# A minibinder interface with a bacterial iron-molybdenum cofactor biosynthesis domain

Target sequence: MRLAIARTGNEAAQHFGHCDNFVIFDIEDNKVINQSVLQNPGHAPGVLPPFLHQQGVHVVIAGGMGQRARDLFAENNIQTITGLTGTMDQIVSAYLSNTLQATNETCAHEGHEHEHDCQHDHN

Starting minibinder, 88 residues: SDELYERLRGSQYLRVVWVDDIAIQINRRKDGKFAVVIWNEEDEDNYEFKIFRSFREMRRFLLRRMRGYVRVFRALKRALREVERLLQ

A model of the two together, with the target as the first chain:
């Protein structure tokens, strides 16, 4: 799978659309197998979700994004995660830890619940 | 929902000016023309999209378009000088 983290400087961008670039992590078996940098194609409305879809991105991480952006990412089959801060390594490690924990949970959380990490949130 | 993405696909992002609620983005197309997007952060669905054959034509349009917006106009003048330097 392919994870994109919006970056400004050396840390997660506060807003996904105002970042300098995206750091791309290719993940297999809960392990990073490749890392690259993708330049932000610009800030114009509605551009990033289809652009990142075309790049094969499955998950986007940023400090924040508005509801319209979340809806457009969902239309492009991209999961969005917000509220994470810190360096790229810190965020990737947090992501992988949460994914591993969700995968190892028992039948009480099984099936769809493993993949719900709080999807009630449509703000 | 992808219309602006398609219009800008393949072009090079050069600069955005973001002052008050007004945003102006400038891209350079592969054919050497300039694509410009103007939008208001409060009303993104009503963006303005224009293509210009030259930097000079784009500059003239943008400065006239923003004449009534003092802070935007000043930031735009600085940004246009920067874009012009990148083209040299």
């Amino acid at each position: 799978m392919r994870l994109a983290i919006a970056r400004t400087g050396n840390e997660a961008a506060q807003h996904f659309g105002h970042c300098d670039n995206f750091v791309i992590f290719d993940i297999e078996d809960n392990k990073v197998i490749n890392q690259s940098v993708l330049q932000n194609p610009g800030h114009a409305p509605g551009v990033l979700p289809p652009f990142l879809h075309q790049q094969g991105v499955h998950v986007v991480i940023a400090g924040g994004m508005g509801q319209r952006a979340r809806d457009l990412f969902a239309e492009n089959n991209i999961q969005t995660i917000t509220g994470l801060t810190g360096t790229m390594d810190q965020i990737v490690s947090a992501y992988l830890s949460n994914t591993l924990q969700a995968t190892n949970e028992t039948c009480a959380h099984e099936g769809h619940e493993h993949e719900h990490d709080c999807q009630h949130d449509h703000n | 929902s992808d219309e602006l993405y398609e219009r800008l696909r393949g072009s090079q992002y050069l600069r955005v000016v973001w002052v008050d609620d007004i945003a102006i983005q400038i891209n350079r197309r592969k054919d050497g023309k300039f694509a410009v997007v103007i939008w208001n952060e409060e009303d993104e669905d009503n963006y303005e999209f224009k293509i210009f054959r030259s930097f000079r034509e784009m500059r003239r349009f943008l400065l006239r378009r923003m004449r009534g917006y003092v802070r935007v106009f000043r930031a735009l003048k600085r940004a246009l000088r920067e874009v012009e330097r990148l083209l040299q």

The target is a bacterial dinitrogenase iron-molybdenum cofactor biosynthesis domain-containing protein. The site centres on its N40 to G46 loop, together with H18 from another loop and helical residues including V47, P50, F51, R68 and L72. All structures and binding outcomes here are predictions, untested by experiment. Each variant is compared with its parent, the best design so far.

## Helix 1 and the loop contacts

Think of Y5M, R9H and Y13S together as a large predicted downgrade to binding. In the parent, Y5 of helix 1 rests against target V47, P50 and F51, while loop residue R9 grazes target Q54. Y13 of strand 1 covers target P41, G42 and H43 and hydrogen-bonds to the histidine. The variant has no reliable pose, possibly because two broad aromatic surfaces disappear at once.

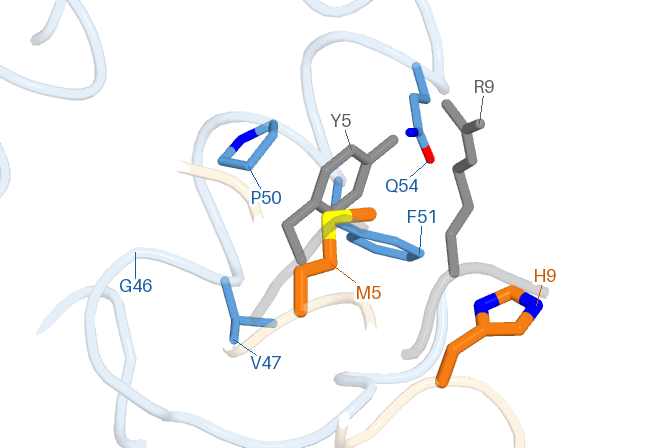
Y5M and R9H beside target V47, P50, F51 and Q54, with old side chains gray, new ones orange and target residues blue. In every panel, a dashed line is a polar contact in that particular model; the text counts only contacts that most of the models share.

The R9N, E44G variant is predicted to bind far worse than the parent. Binder loop residue E44 originally lies against target P45, whereas R9 makes only marginal contact. Glycine removes a side chain and loosens the backbone, which may help explain why the variant cannot be placed with confidence.

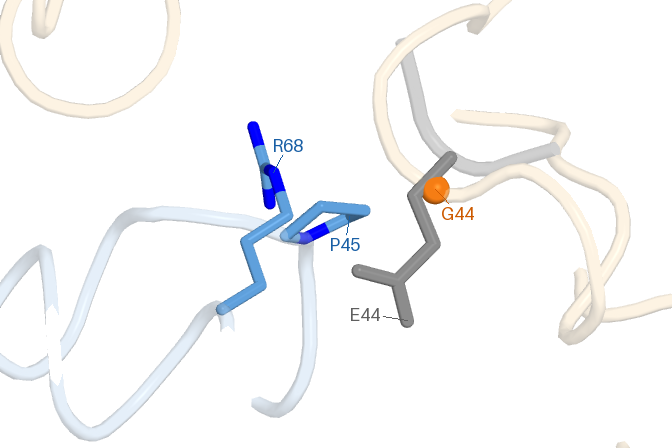
E44G near target P45 and R68, with the variant laid onto the parent's pose.

With Y5F, L8F and Q25N, affinity is estimated to be far below the parent's. L8 of helix 1 only brushes target A44 and V47 in the parent, but Q25 of strand 2 sits on target G42 and hydrogen-bonds to the backbone of target H43 and A44. No dependable pose remains. Asparagine may be too short to reach that backbone, although the lost hydroxyl and added bulk in helix 1 could also matter.

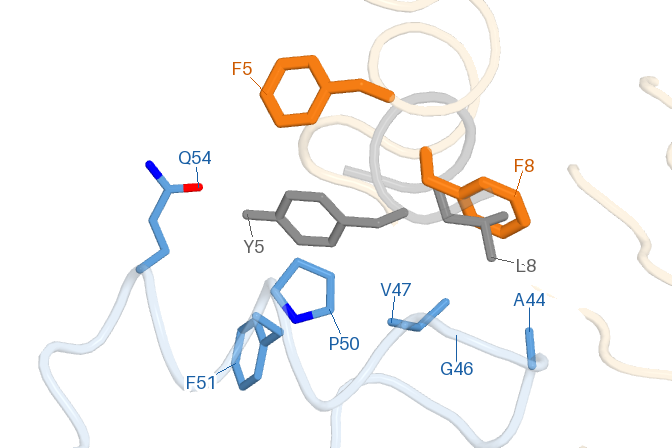
Y5F and L8F laid onto the parent's pose, near target A44, V47, P50 and F51.

## The sheet and the target histidines

For L8F with Q25H, the predicted binding outlook is strongly negative. The binder's placement again becomes uncertain. A rigid imidazole may not reproduce the bonds between binder Q25 and the target backbone, but this variant shares L8F with the previous one, so crowding by phenylalanine is also plausible.

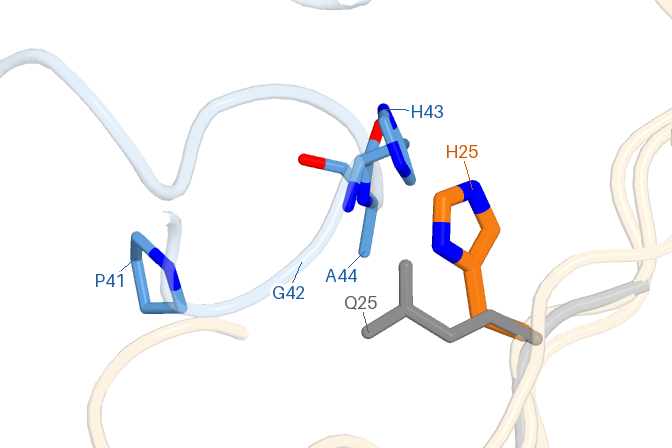
Q25H laid onto the parent's pose, beside target P41 to A44.

V16Q with W39H amounts to a large downgrade in modelled binding. In the parent, V16 of strand 1 touches target H43, and W39 of strand 3 spans target H43, A44 and P45. Both replacements are more polar, and histidine offers much less surface than tryptophan. Poorer packing along the target loop could account for the lack of a credible pose.

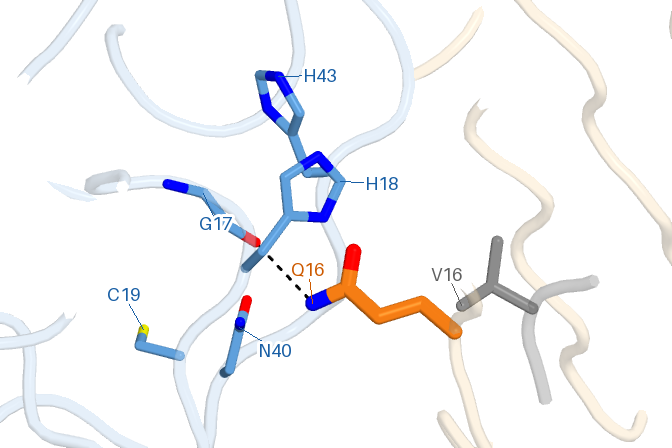
V16Q with target H18, N40 and H43.

The W18Y, D45W variant is predicted to be a better binder than the parent. On strand 1, Y18 keeps the tryptophan's packing against target H18 and H43 and adds hydrogen bonds to both. In a binder loop, W45 trades a salt bridge with target R68 for packing across target P45, G46, R68 and L72. Elsewhere, binder L4 gains contact with target P45 and binder E41 bonds to target H18, while binder Y13 loses its hold on target H43. Either replacement could supply the benefit, and both are carried forward.

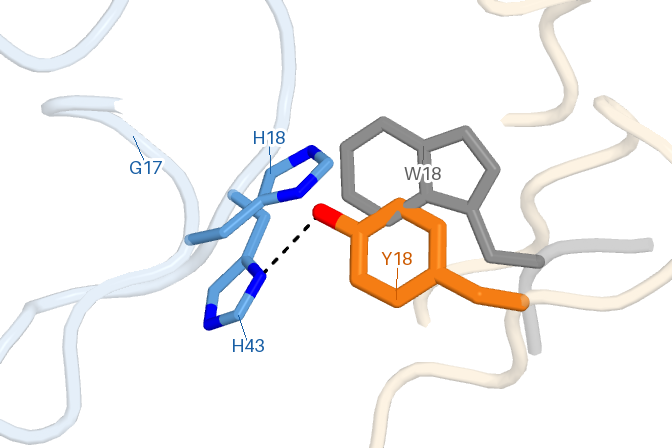
W18Y with target G17, H18 and H43.

The affinity of the Y18W, V37A, E41D variant is estimated to be much lower than that of the new parent. Tryptophan lacks the hydroxyl that Y18 offers the target histidines, alanine trims the strand 3 contact with target A44, and aspartate shortens the loop side chain bonded to target H18. No trustworthy pose emerges. Since the starting design accommodates W18, that reversion alone seems an incomplete explanation.

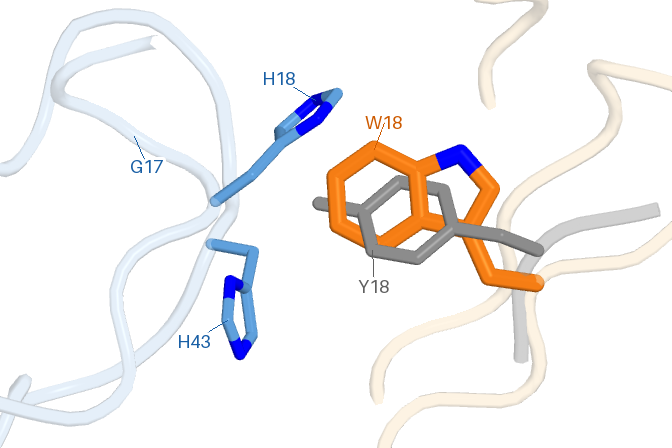
Y18W with target G17, H18 and H43.

For Q25G with E41V, the computed outlook is strongly negative. Glycine cannot supply the side-chain bonds from binder Q25 to the backbone of target H43 and A44, nor can valine replace the bond from binder E41 to target H18. Losing these directional contacts may be why the binder's orientation is unresolved.

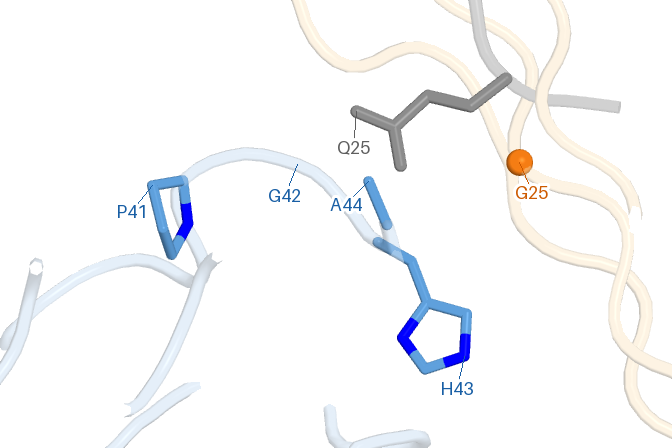
Q25G beside target P41 to A44.

## The amino-terminal region and its surroundings

Think of L4Y with E41R as a large expected downgrade to binding. In the parent, L4 of helix 1 nestles against target P45, and E41 hydrogen-bonds to target H18. The variant has no convincing pose. Tyrosine may be too bulky for the first site, while arginine reverses the charge and removes a hydrogen-bond acceptor at the second.

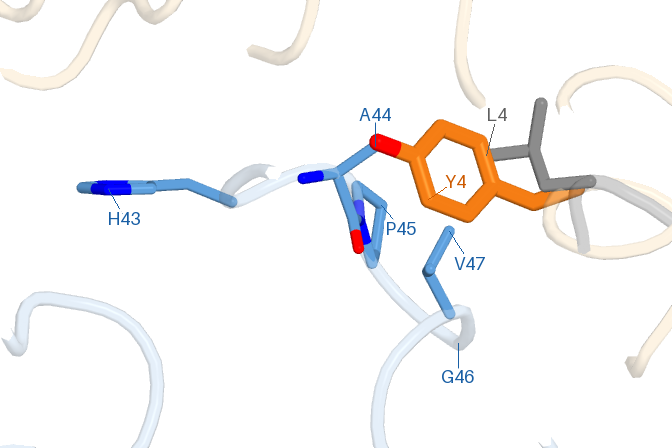
L4Y laid onto the parent's pose, beside target H43 to V47.

The Y5H, Y13R, Y47S variant is modelled as a far worse binder than the parent. The parent's Y5 covers target V47, P50 and F51, its Y13 lies on target P41 and G42, and its loop residue Y47 skims target P45. More polar side chains probably suit these largely nonpolar surfaces less well, though the new pose is too uncertain to show this.

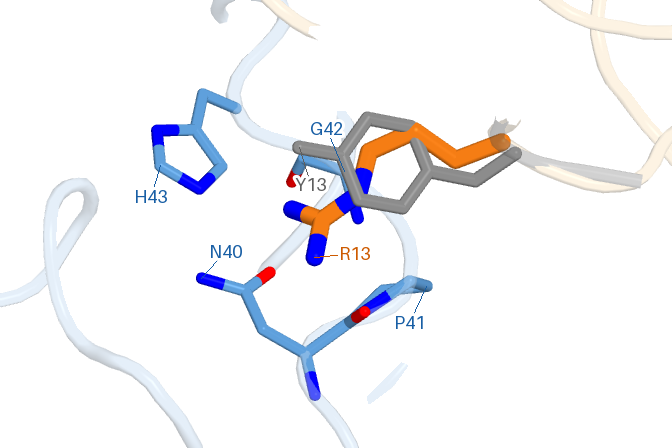
Y13R laid onto the parent's pose, beside target N40 to H43.

With D2E, L4Y and Y5F, estimated affinity falls far below the parent's. D2, in the parent's amino-terminal loop, only just reaches target P50 and N76, while L4 and Y5 pack directly against the target. The variant cannot be positioned reliably. Both L4Y and Y5F appear in earlier unfavorable variants, but always with other replacements, so neither can be singled out.

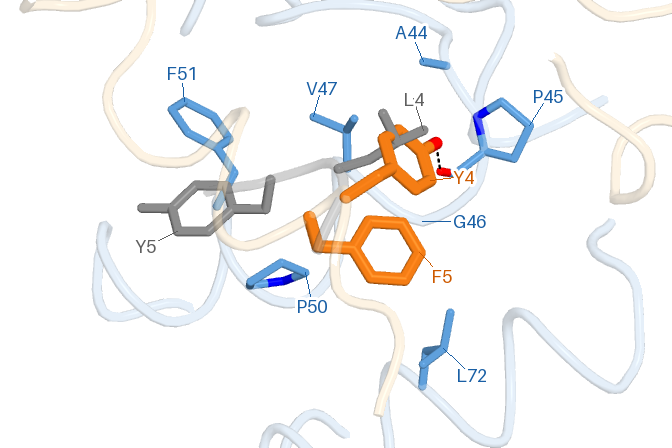
Y5F and L4Y with target P45, V47, P50 and F51.

For D2Y, Y47W and M66L, the predicted binding outlook is positive. Where aspartate makes scant contact, binder Y2 lies against target P50 and hydrogen-bonds to target E75 and N76. Binder W47 still only skims target P45, and position 66 in binder helix 2 has no persistent target contact before or after. A ring with a polar tip suits the mixed surface facing Y2, making it a plausible but unproven source of the gain. All three replacements are carried forward.

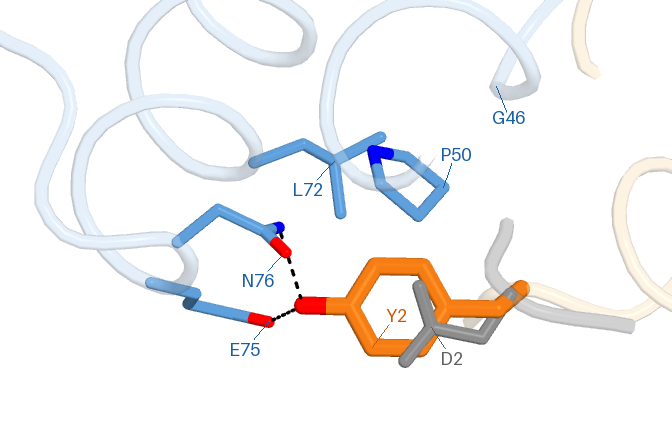
D2Y with target P50, L72, E75 and N76.

R9K with R81E is best regarded as neutral for predicted binding. Lysine gives up the faint contact between binder R9 and target Q54, and position 81 in binder helix 3 has no lasting target contact with either side chain. Little appears to be at stake in these replacements, and the parent is retained.

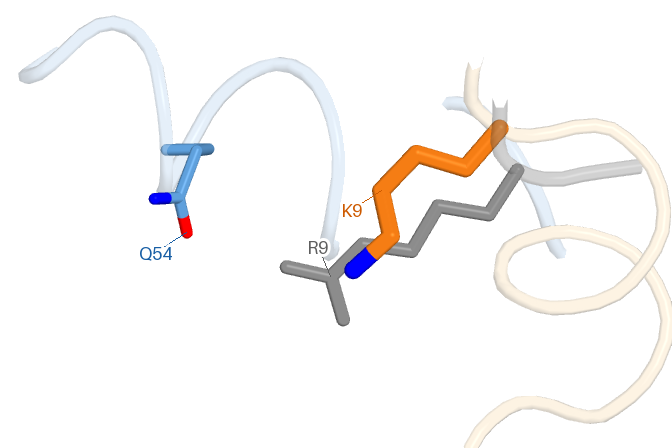
R9K with target Q54.

The E6F, A23S variant is expected to bind far worse than the parent. Neither E6 in helix 1 nor A23 in strand 2 consistently touches the target in the parent, yet the variant lacks a reliable pose. The contacts do not explain this result.

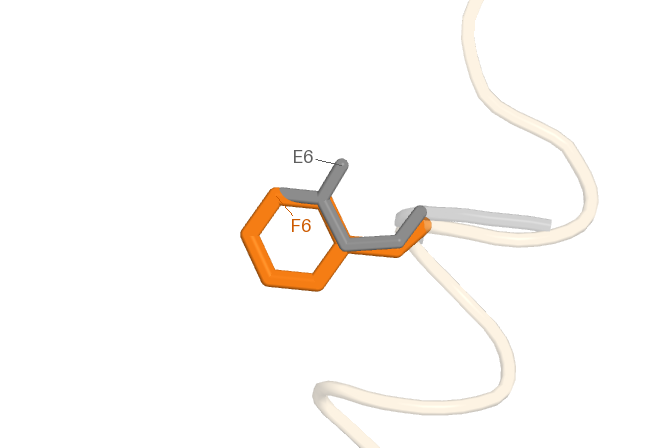
E6F laid onto the parent's pose, with no target residue close enough to be drawn.

The affinity of the Y5N, V16A, E41D variant is estimated to be much lower than the parent's. The binder shifts: N5 bonds to the backbone of target C19, whereas Y5 covers target V47, P50 and F51 and, in this parent, bonds to target Q54. Binder A16 meets target Q14 instead of H43, and binder D41 bonds to target H15 instead of H18, with a backbone hydrogen bond to target R68. Binder Y18 loses its bonds to the target histidines, and binder E44 leaves target P45. The smaller side chains apparently cannot hold the original arrangement.

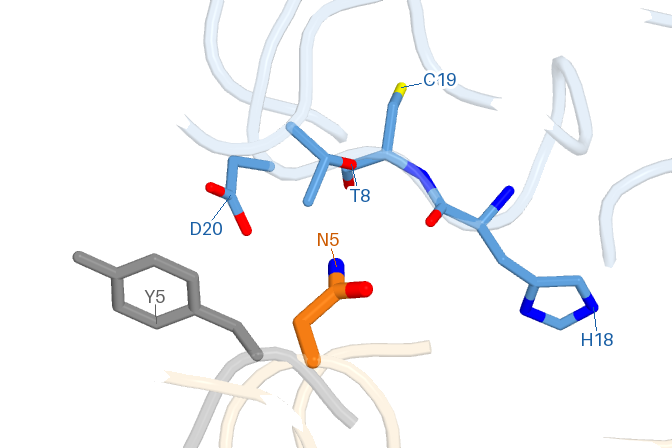
Y5N near target T8, H18, C19 and D20, with the parent laid onto the new pose.

For Y2N with V16S, the predicted outlook is roughly neutral. Binder N2 only grazes target P50 and loses the bonds to target E75 and N76, while binder S16 leaves target H43 and brushes target G42. Binder Y18 also loses its histidine bonds, and binder W45 its contact with target P45. New hydrogen bonds, from binder Q25 to the target P41 backbone and from binder E41 to target H43, may compensate. The parent is retained.

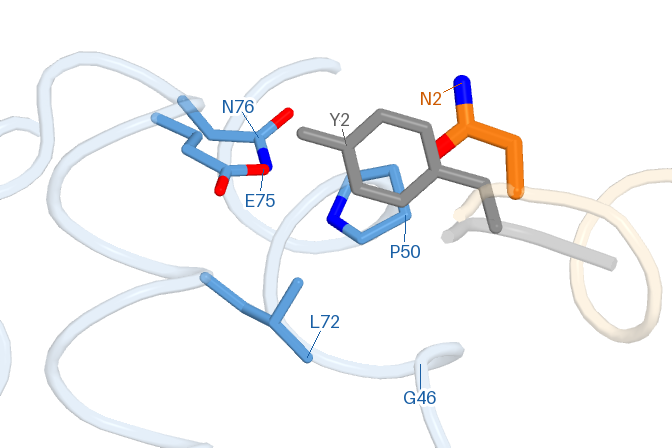
Y2N with target P50, L72, E75 and N76.

## The rim around target R68

Think of W45D with R53K as a predicted upgrade to binding. Binder D45 restores the salt bridge with target R68 in place of the tryptophan's broad packing, while binder loop position 53 remains without a stable target contact. Binder Q25 gains a bond to the target P41 backbone, and target H43 now bonds to binder E41 instead of Y18. Both replacements are carried forward. Position 45 has thus changed in both directions within improved variants, suggesting that its preference depends on context or that the accompanying replacements contribute.

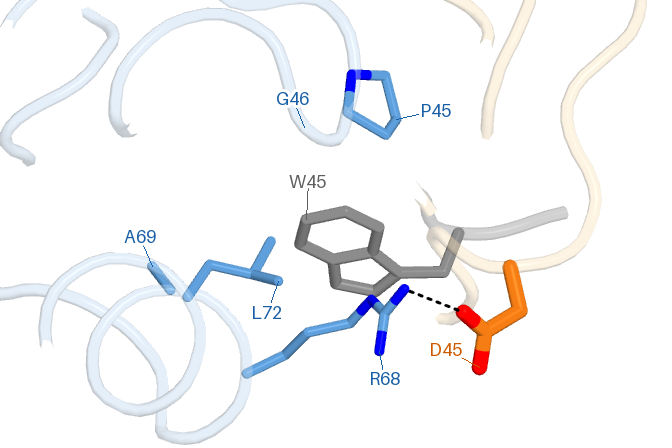
W45D with target P45, G46, R68 and L72.

The S1V, L4R variant is predicted to be a far worse binder than this parent. The binder's first residue moves its glancing contact from target P45, G46 and R68 to target E75. Binder R4 keeps the packing against target P45 and adds a bond to its backbone, but brings positive charge close to target R68. Binder E41 loses its histidine bonds and binder W47 its packing against target P45, although binder Y18 regains a bond to target H43. Charge repulsion may underlie the disruption.

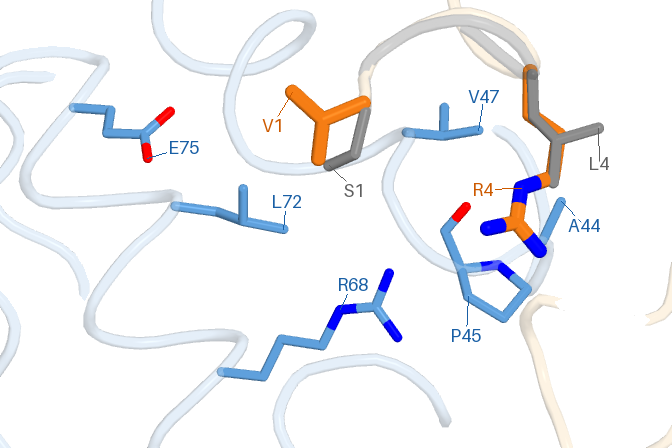
L4R and S1V with target P45, R68, L72 and E75.

With Y2Q, Q25N and D45N, affinity is estimated to be far lower than the parent's. The replacements remove the ring lying on target P50 and L72, shorten the amide side chain bonded to the target loop's backbone, and neutralize the partner of target R68. No credible pose results. Since earlier variants tolerate other residues at binder positions 2 and 45, Q25N is the leading suspect, though it is never tested alone.

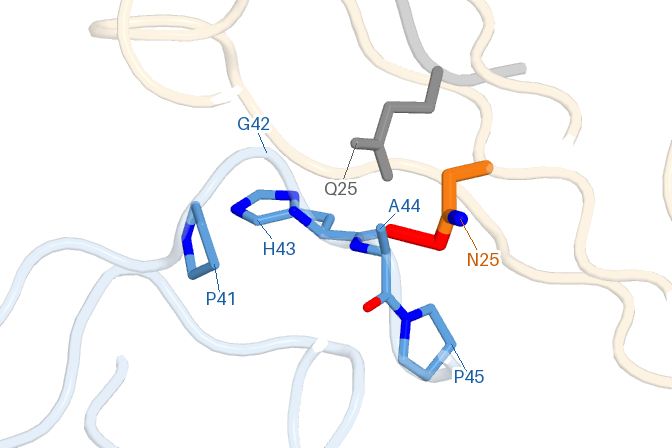
Q25N beside target P41 to P45.

## The interface as a whole

The best design is the W45D, R53K variant, which differs from the start by D2Y, W18Y, Y47W, R53K and M66L. Its interface is modelled with confidence, and it is predicted to bind far better than the starting design.

Final sequence: SYELYERLRGSQYLRVVYVDDIAIQINRRKDGKFAVVIWNEEDEDNWEFKIFKSFREMRRFLLRRLRGYVRVFRALKRALREVERLLQ

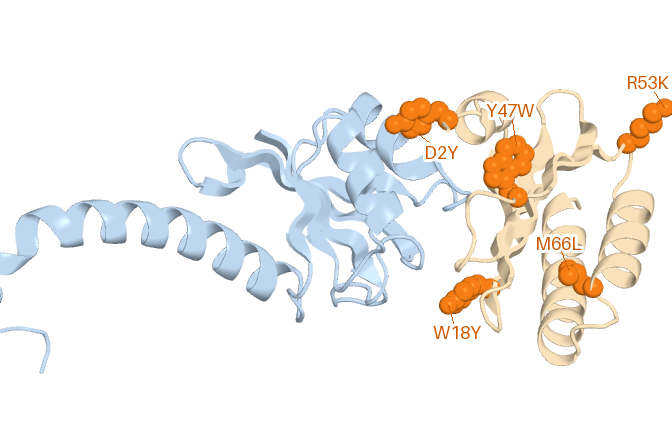
The whole final complex, with the target pale blue, the binder pale orange and side chains that differ from the start as orange spheres.

The predictions favor a binder that hydrogen-bonds to the backbone of the target's P41 to P45 stretch and surrounds it with nonpolar surface. Glutamine at binder position 25 supplies the bonds, while aliphatic L4, V16 and V37 and aromatic Y13, W39 and W47 supply the packing, helped by E44. At the target histidines, the favored arrangement has binder Y18 against target H18 and a glutamate at binder position 41 bonded to target H18 and H43. On the target's helical surface, tyrosines at binder positions 2 and 5 combine packing around target P50 with hydrogen bonds to nearby polar side chains. Binder D45 complements target R68, although tryptophan is also accommodated there.

Because replacements always come in groups, individual preferences remain inferences. Binder positions 2, 9, 16 and 45 show some latitude. The predictions disfavor variants that replace binder Y5, Q25 or E41, strip the large aromatic side chains from binder positions 13 and 39, enlarge binder L4 or L8, or place positive charge beside target R68.